# Reshaping a minibinder's interface with Chlamydia HPr

The target, the phosphocarrier protein HPr from Chlamydia: MNEPTRTYLESEKDTQDQIEELQATCIVKNAAGIHVRPAGVIVRLFDGEPCDVHFTYAGKTINAKSIMSILMLGAPQGGEILVTIRSKEAHRILQKIQDAFSSGFGEL

The starting design, an 86-residue minibinder: GREALFREILSRLPPEVREDIEELAEIIRGSQRRRRLSREDSPEALREVSRQPPPESSPAAALLRLYAALADGDREAAEEALRYFQ

This is the structural model for those sequences.
Amino acid sequence: MNEPTRTYLESEKDTQDQIEELQATCIVKNAAGIHVRPAGVIVRLFDGEPCDVHFTYAGKTINAKSIMSILMLGAPQGGEILVTIRSKEAHRILQKIQDAFSSGFGEL
Amino acid sequence: GREALFREILSRLPPEVREDIEELAEIIRGSQRRRRLSREDSPEALREVSRQPPPESSPAAALLRLYAALADGDREAAEEALRYFQ
């Protein structure tokens, strides 16, 4: 026997186990926009999460795990950010970032 | 050195700006410690930011430029970037 005895099944597809790509538009509600404090909240939210996450604003797409990229995006109050998440846990992670945007990153 | 320049420049900033620089530094250092630093936040990327003028309408970018200059130990760039906050 050259390999482990376990058979690798082409599993029944279970959407909870598959990588999904979800998109949603989130609005910057806090008056100061995405400055260091909201950017820190965002980076810490995704830290250790098994995902690829990008923000798109004004035609520019950036890696939302990068504090520098978030700051350079410079989204002001009212800015519409398209959030794109690729993960096996995309729904949960999207909910987390949507909640952060909804609360104005604690600055309402 | 770099630490001395960092401390000097921070002492000349309004308290809230100083706190922002310190938080930015902690985020980047924390990511390095956890070995999760994005390429966009690398020392190489920071050097590139410190050599470009800030966007006119982005206080966050101005703060990042000051941090990048301090992280690079570039006094001339740091003094130039500091003007935005004075």

The site centred on a hydrophobic patch on HPr's helices. Helix 2 of the binder lay against the target's Val36, Ile67 and Leu71, helix 3 met Met68, and helix 4 reached Val36, Met68, Leu71 and Met72. At the polar rim, HPr's Arg44 and Asp47 formed salt bridges with the binder, and its Asn63, Lys65 and Ser66 hydrogen-bonded to the loop after helix 2.

All structures and binding changes here were computed by a predictive model, and none was measured. Substitutions always refer to the binder, and each design was built on and compared with the best one so far, called the reference.

## Ser58→Pro and Leu63→Pro

Predicted binding by the Ser58→Pro, Leu63→Pro variant surpassed that of the starting design. In the loop before helix 4, serine had only grazed HPr's Leu71 and Gly74, whereas proline settled against Met72 and Gly74. Binder position 63 kept its contact with the target's Val36, which the binder's Leu24 now also reached. A stiffer, less polar loop may have helped, although the two prolines' contributions could not be separated. Both were carried forward.

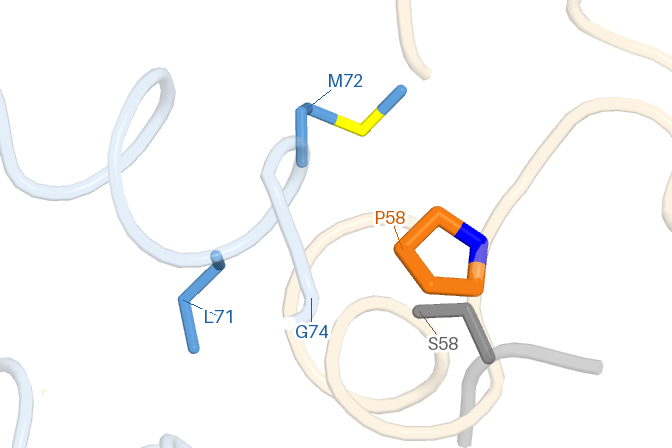
Ser58→Pro, with the old side chain gray, the new one orange, and HPr's Leu71, Met72 and Gly74 blue. The close-ups each come from a single predicted structure, whose polar contacts are dashed; the discussion ignores those that don't recur across predictions.

## Arg36→Ser and Ala60→Arg

Together, Arg36→Ser and Ala60→Arg were predicted to disfavor complex formation. Serine gave up the loop arginine's salt bridge to HPr's Asp47 and its contact with Gly48. On helix 4, alanine had scarcely met the target, while the new arginine spread across HPr's Gly33, Ile34, His35 and Pro76 and hydrogen-bonded to the Gly74 backbone. Confining a long, charged side chain may have cost more than those contacts returned. The reference stood.

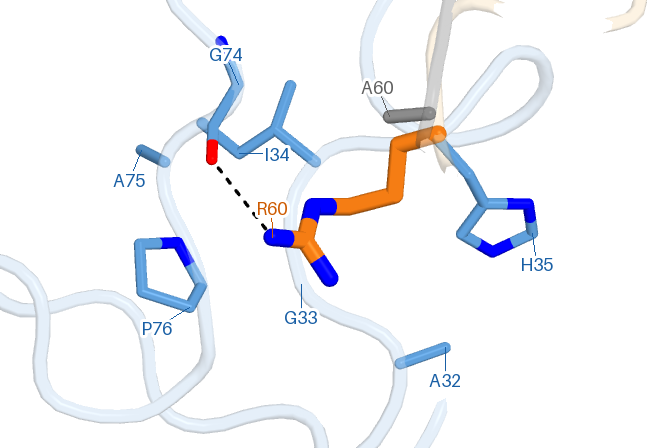
Ala60→Arg among HPr's Gly33, Ile34, His35, Gly74 and Pro76.

## Arg36→Thr

Following Arg36→Thr, modelled binding was enhanced, and this design became the reference. A hydrogen bond to HPr's Asp47 replaced the salt bridge and the contact with Gly48. That exchange does not readily explain the gain, but it showed that the bridge was dispensable, which cast suspicion on the binder's Arg60 in the previous design.

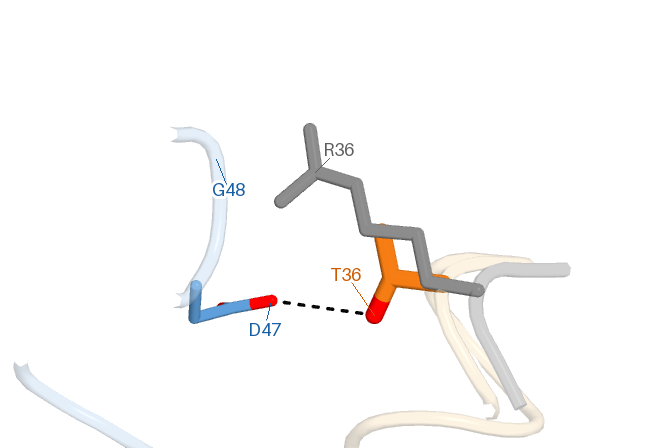
Arg36→Thr beside HPr's Asp47 and Gly48.

## Ala71→Glu

With Ala71→Glu, predicted binding held steady. Neither side chain at this helix 4 position made lasting contact with the target, and packing merely shifted around HPr's Met68 and Met72. The glutamate was not kept.

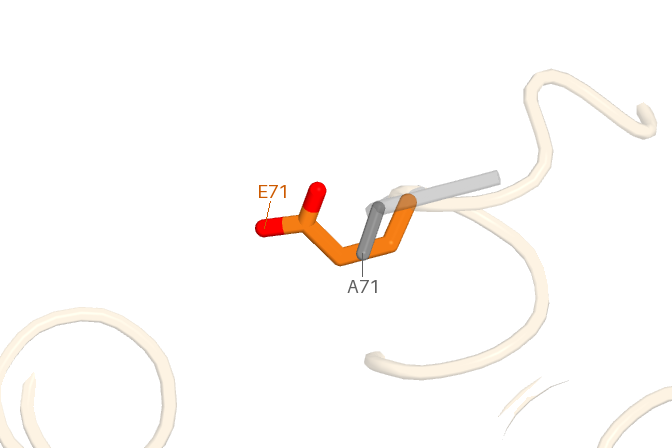
Ala71→Glu, with no target residue near enough to be drawn.

## Gln52→Met

The sequence containing Gln52→Met was predicted to bind about as tightly as the reference, which stayed in place. Glutamine at this loop position had no stable partner, and methionine only brushed HPr's Met72, probably burying too little surface to matter.

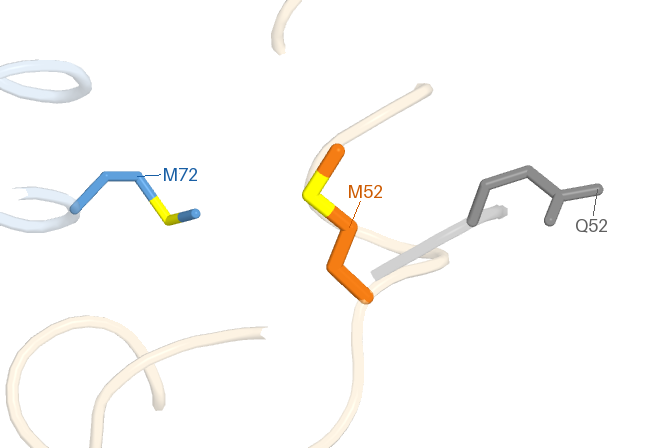
Gln52→Met near HPr's Met72, with the old binder superimposed on the new pose.

## Thr36→Arg, Ser38→Pro, Val49→Leu and Ala62→Gln

Computed binding by the variant with Thr36→Arg, Ser38→Pro, Val49→Leu and Ala62→Gln surpassed that of the reference. The restored arginine recovered its salt bridge to HPr's Asp47 and its contact with Gly48. In the same loop, proline traded serine's hydrogen bond to the target's Lys65 backbone for packing against Lys65, while still touching Ser66. On helix 3, leucine met only HPr's Met68, where valine had also reached Met72. Binder position 62 stayed out of contact.

Since arginine alone had fared worse than threonine, the gain probably came from the other substitutions, perhaps through proline steadying the loop. All four entered the new reference.

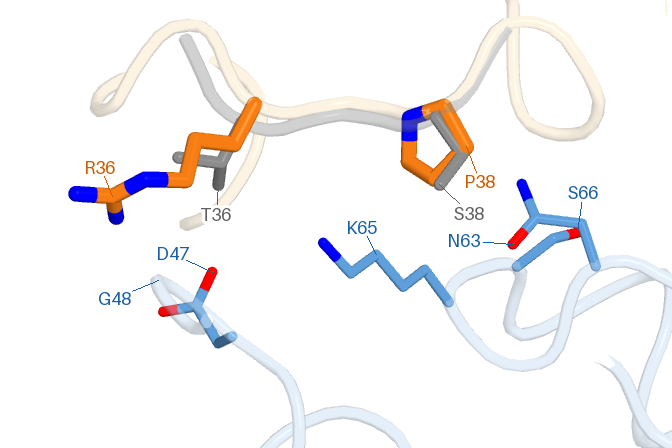
Ser38→Pro and Thr36→Arg with HPr's Asp47, Gly48, Asn63, Lys65 and Ser66.

## Ala60→Leu and Pro63→Arg

In the model, Ala60→Leu with Pro63→Arg disfavored complex formation, and both were dropped. Leucine rested on HPr's His35 and Leu71, which alanine had only skimmed, but arginine abandoned proline's contact with the target's Val36. A charged group is a poor partner for valine, so that loss was a plausible cause. This was also the second setback involving a larger residue at binder position 60, though neither isolated it.

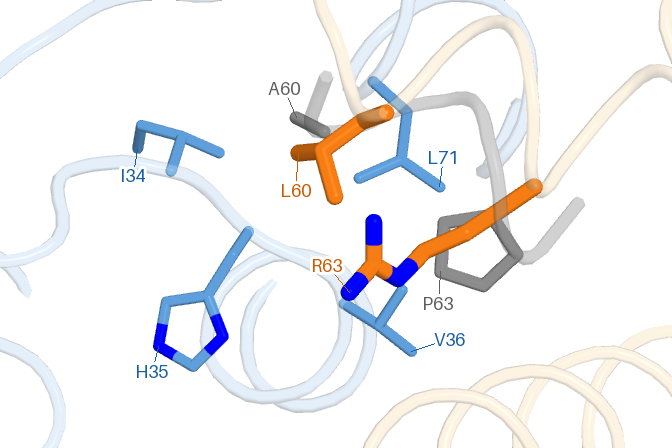
Ala60→Leu and Pro63→Arg with HPr's Ile34, His35, Val36 and Leu71.

## Asp41→Glu and Ala61→Val

Following Asp41→Glu and Ala61→Val, predicted binding was reduced, so the reference stood. Glutamate preserved aspartate's hydrogen bonds to HPr's Ser66 and the backbone of Ile67 and Met68. Valine, on helix 4, added the target's Met72 to alanine's contact with Leu71. However, the binder's Arg36, Pro38 and Glu40 each lost some packing, suggesting that glutamate's extra methylene kept the carboxylate in place by displacing the surrounding loop.

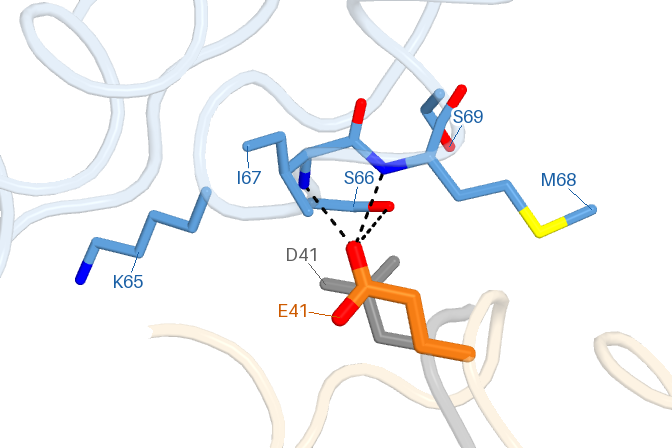
Asp41→Glu against HPr's Ser66, Ile67 and Met68.

## Phe6→Tyr, Ser31→Arg, Ser50→Ala and Ser57→Leu

With Phe6→Tyr, Ser31→Arg, Ser50→Ala and Ser57→Leu, computed binding stayed about level. Binder positions 6 and 50 remained off the interface. At position 31 on helix 2, previously unengaged, arginine formed a salt bridge with HPr's Asp47 and a hydrogen bond to the Lys65 backbone. Leucine firmed up serine's glancing contact with the target's Met72. HPr's Asp47 already had two arginine partners, so a third may have added little. None of these was retained.

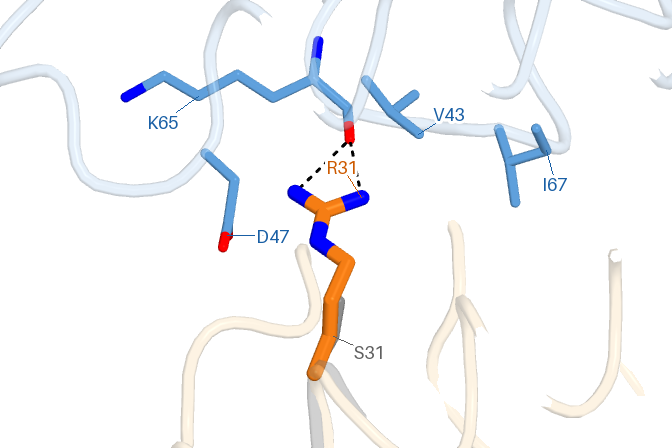
Ser31→Arg with HPr's Val43, Asp47, Lys65 and Ile67.

## Asp41→Glu and Ala61→Asp

The sequence containing Asp41→Glu and Ala61→Asp was predicted to bind far more loosely and was discarded. Glutamate again kept the hydrogen bonds while the neighbouring loop lost contacts, this time including the bond from the binder's Glu40 to HPr's Asn63. The design differed from the earlier Glu41 variant only in having aspartate instead of valine at position 61. Both touched HPr's Leu71 and Met72, so the extra penalty probably came from pressing a charge against hydrophobic side chains.

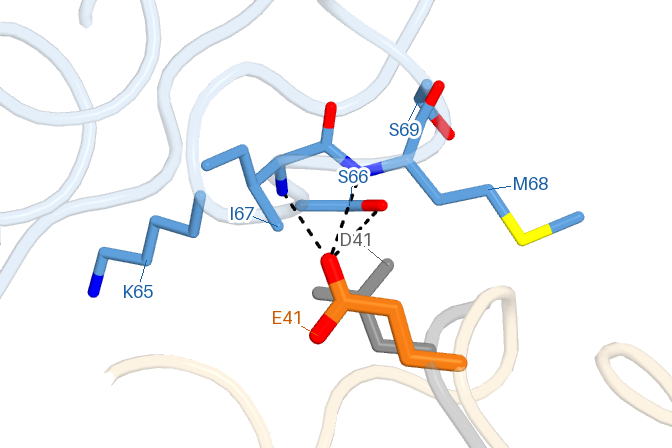
Asp41→Glu alongside the HPr segment from Lys65 to Ser69.

## Glu26→Gly

Predicted binding by the Glu26→Gly variant resembled that of the reference, which was kept. Glycine removed a salt bridge from helix 2 to HPr's Arg44. The binder's Glu23 also paired with that arginine, and solvent-exposed ion pairs often contribute little, which may explain the tolerance.

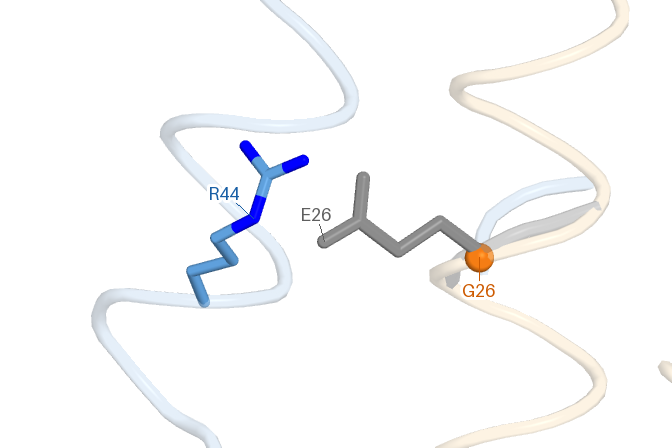
Glu26→Gly opposite HPr's Arg44.

## Glu26→Met and Glu40→Tyr

Glu26→Met with Glu40→Tyr was computed to disfavor complex formation, and neither was kept. Methionine lost the bridge to HPr's Arg44, as glycine had without penalty. Tyrosine left the target's Asn63, glutamate's hydrogen-bonding partner, and lay against Ser66 instead, while the binder's Arg36 slipped off HPr's Gly48. The loop substitution therefore seemed the likelier cause.

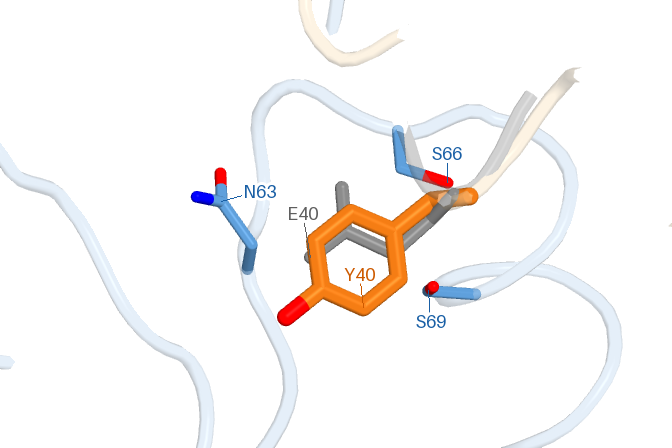
Glu40→Tyr near HPr's Asn63, Ser66 and Ser69.

## Glu23→Leu and Ser57→Phe

Following Glu23→Leu and Ser57→Phe, modelled binding was essentially unaltered, and the reference remained. On helix 2, leucine gave up the salt bridge to HPr's Arg44 but kept contact with Val36 and added Arg37. Phenylalanine leaned on the target's Met72, which serine had hardly reached. Either the new packing offset the lost bridge, or neither mattered much.

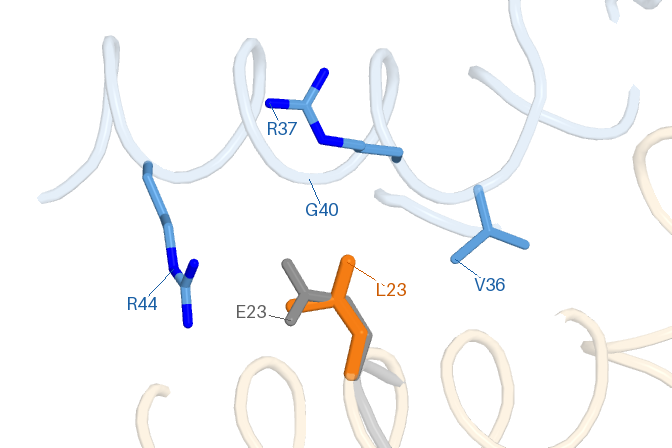
Glu23→Leu with HPr's Val36, Arg37, Gly40 and Arg44.

## Arg34→Lys and Pro58→Lys

With Arg34→Lys and Pro58→Lys, predicted binding held steady. The binder's Lys34 maintained the helix 2 salt bridge to HPr's Asp47. Its Lys58 exchanged proline's packing on the target's Met72 and Gly74 for a hydrogen bond to the Met72 backbone, and came close to the like charge of HPr's Lys60. These effects may have cancelled. Neither lysine was carried forward.

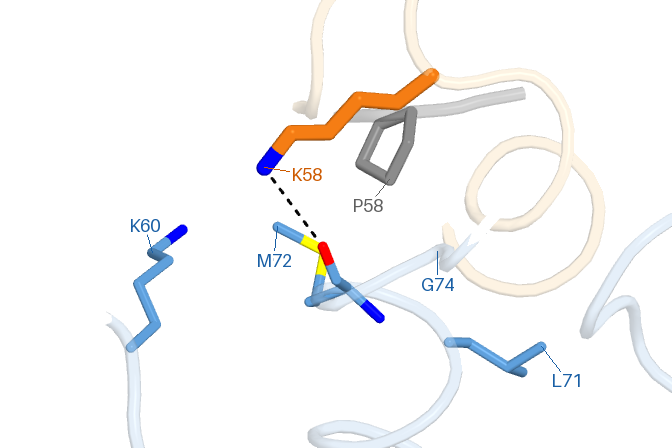
Pro58→Lys near HPr's Lys60, Leu71, Met72 and Gly74.

## Glu23→Gln and Leu49→Phe

The sequence containing Glu23→Gln and Leu49→Phe bound with much the same computed tightness and did not replace the reference. Glutamine stayed on HPr's Val36 without bridging to Arg44, again suggesting that this charge was optional. Phenylalanine extended leucine's contact with the target's Met68 to Met72, but the binder's Ile27 lost touch with HPr's Ile67, possibly offsetting any benefit.

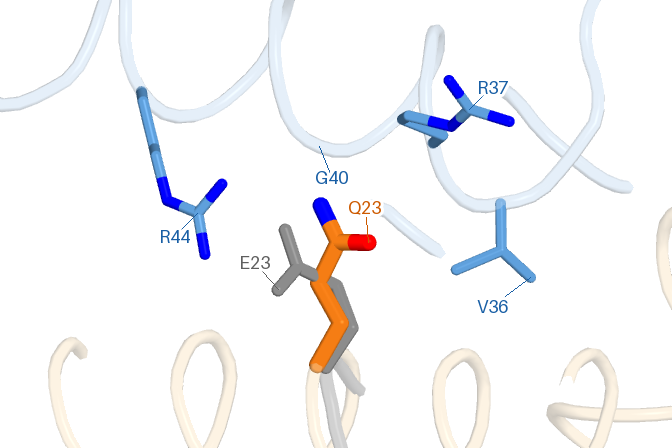
Glu23→Gln beside HPr's Val36, Arg37, Gly40 and Arg44.

## Leu24→Met, Arg34→Lys, Leu46→Met and Pro63→Leu

Predicted binding by the variant with Leu24→Met, Arg34→Lys, Leu46→Met and Pro63→Leu trailed that of the reference, and it was set aside. The binder's Met24 kept HPr's Val36 but moved from Ile67 to Leu71. Lysine preserved the bridge to the target's Asp47, and Met46 on the binder's helix 3 strengthened a faint contact with HPr's Met68. Leucine at position 63 only grazed the target's Val36, where proline had sat snugly. A poorer fit over HPr's Val36 and Ile67 was a reasonable explanation, though no single substitution could be blamed.

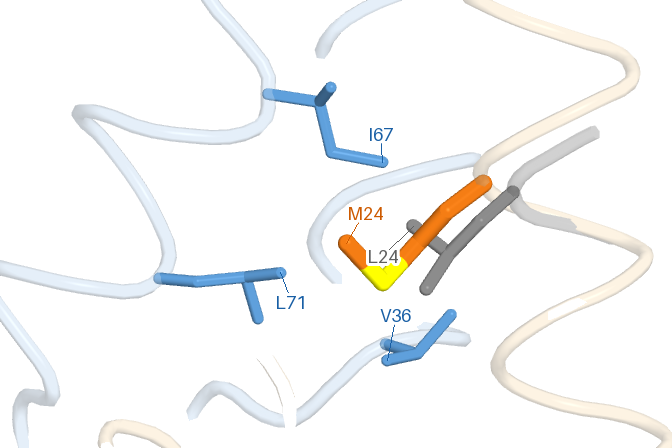
Leu24→Met among HPr's Val36, Ile67 and Leu71.

## Ser57→Pro

Ser57→Pro was predicted to leave complex formation unaffected and was not adopted. Like leucine and phenylalanine before it, proline made fuller contact with HPr's Met72 than serine had. The binder's Glu26 meanwhile lost its bridge to the target's Arg44. Extra packing from this loop position appeared to bring little.

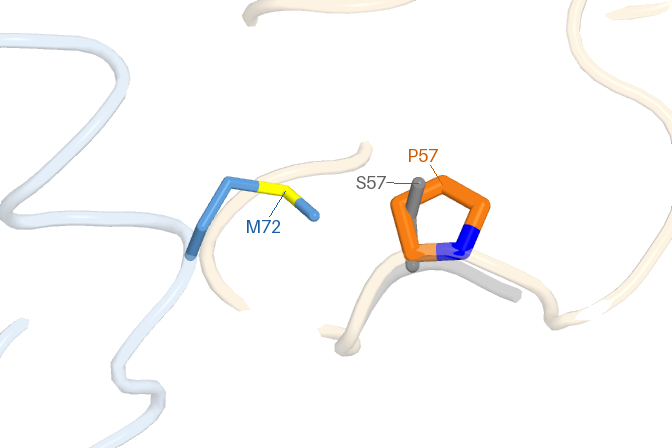
Ser57→Pro next to HPr's Met72.

## Ile27→Met, Pro38→Glu, Asp41→Pro and Ser57→Gly

Following Ile27→Met, Pro38→Glu, Asp41→Pro and Ser57→Gly, modelled binding was greatly reduced, and the reference stood. On helix 2, methionine kept HPr's Ile67 while shifting from Arg44 to Gly40. Glutamate lost proline's packing on the target's Lys65 and Ser66, and glycine lost serine's light touch on Met72. Proline at position 41 touched HPr's Met68 but could not reproduce aspartate's hydrogen bonds to Ser66 and the Ile67 and Met68 backbone. Losing the loop's anchors at positions 38 and 41 was the likeliest cause, although four residues changed at once.

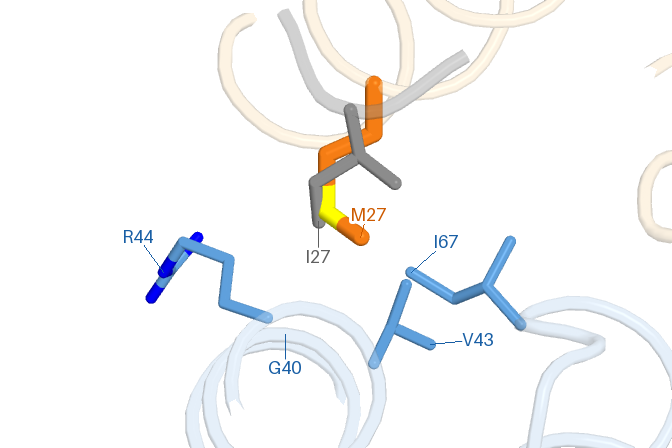
Ile27→Met with HPr's Gly40, Val43, Arg44 and Ile67.

## The final design

The best design came from the step that combined Thr36→Arg, Ser38→Pro, Val49→Leu and Ala62→Gln. With arginine restored, it differed from the start by Ser38→Pro, Val49→Leu, Ser58→Pro, Ala62→Gln and Leu63→Pro. Its predicted binding was far better than the starting design's, and its interface was modelled with confidence.

Its sequence: GREALFREILSRLPPEVREDIEELAEIIRGSQRRRRLPREDSPEALRELSRQPPPESPPAAQPLRLYAALADGDREAAEEALRYFQ

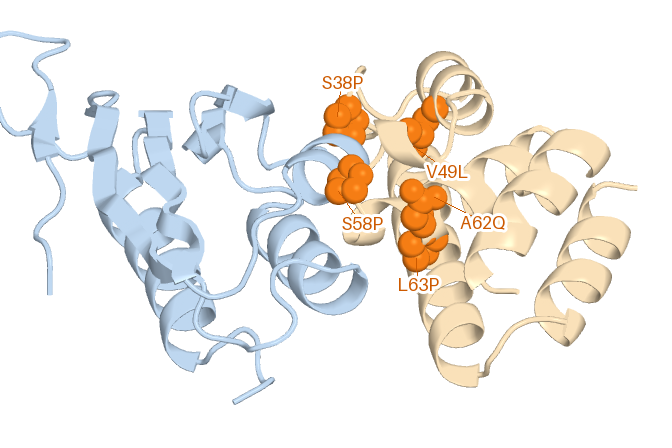
The final complex, with HPr pale blue, the binder pale orange, and side chains that differ from the start as orange spheres.

## What HPr wants from a binder

The predictions favor nonpolar cover for HPr's Val36, Ile67, Met68, Leu71 and Met72. The binder supplied it through Leu24, Ile27 and Ile28 on helix 2, Leu49 on helix 3, Pro58 in the following loop, and Ala61, Pro63 and Leu64 on helix 4. They also favor a closely fitted binder loop at the rim, with Pro38 against the target's Lys65 and Ser66, Glu40 bonded to its Asn63, and the short carboxylate of Asp41 holding its Ser66 and the adjoining backbone.

The salt bridges appeared more forgiving. HPr's Asp47 accepted arginine or lysine from binder position 34 and threonine or arginine from position 36, and either glutamate facing HPr's Arg44 could be spared. Added hydrophobic bulk at binder positions 52 and 57 brought no predicted gain.

The clearest thing to avoid is a negative charge at binder position 61. With less certainty, because those substitutions came in groups, the predictions also argue against enlarging the binder's Ala60, replacing its Pro63, or disturbing its Pro38, Glu40 and Asp41.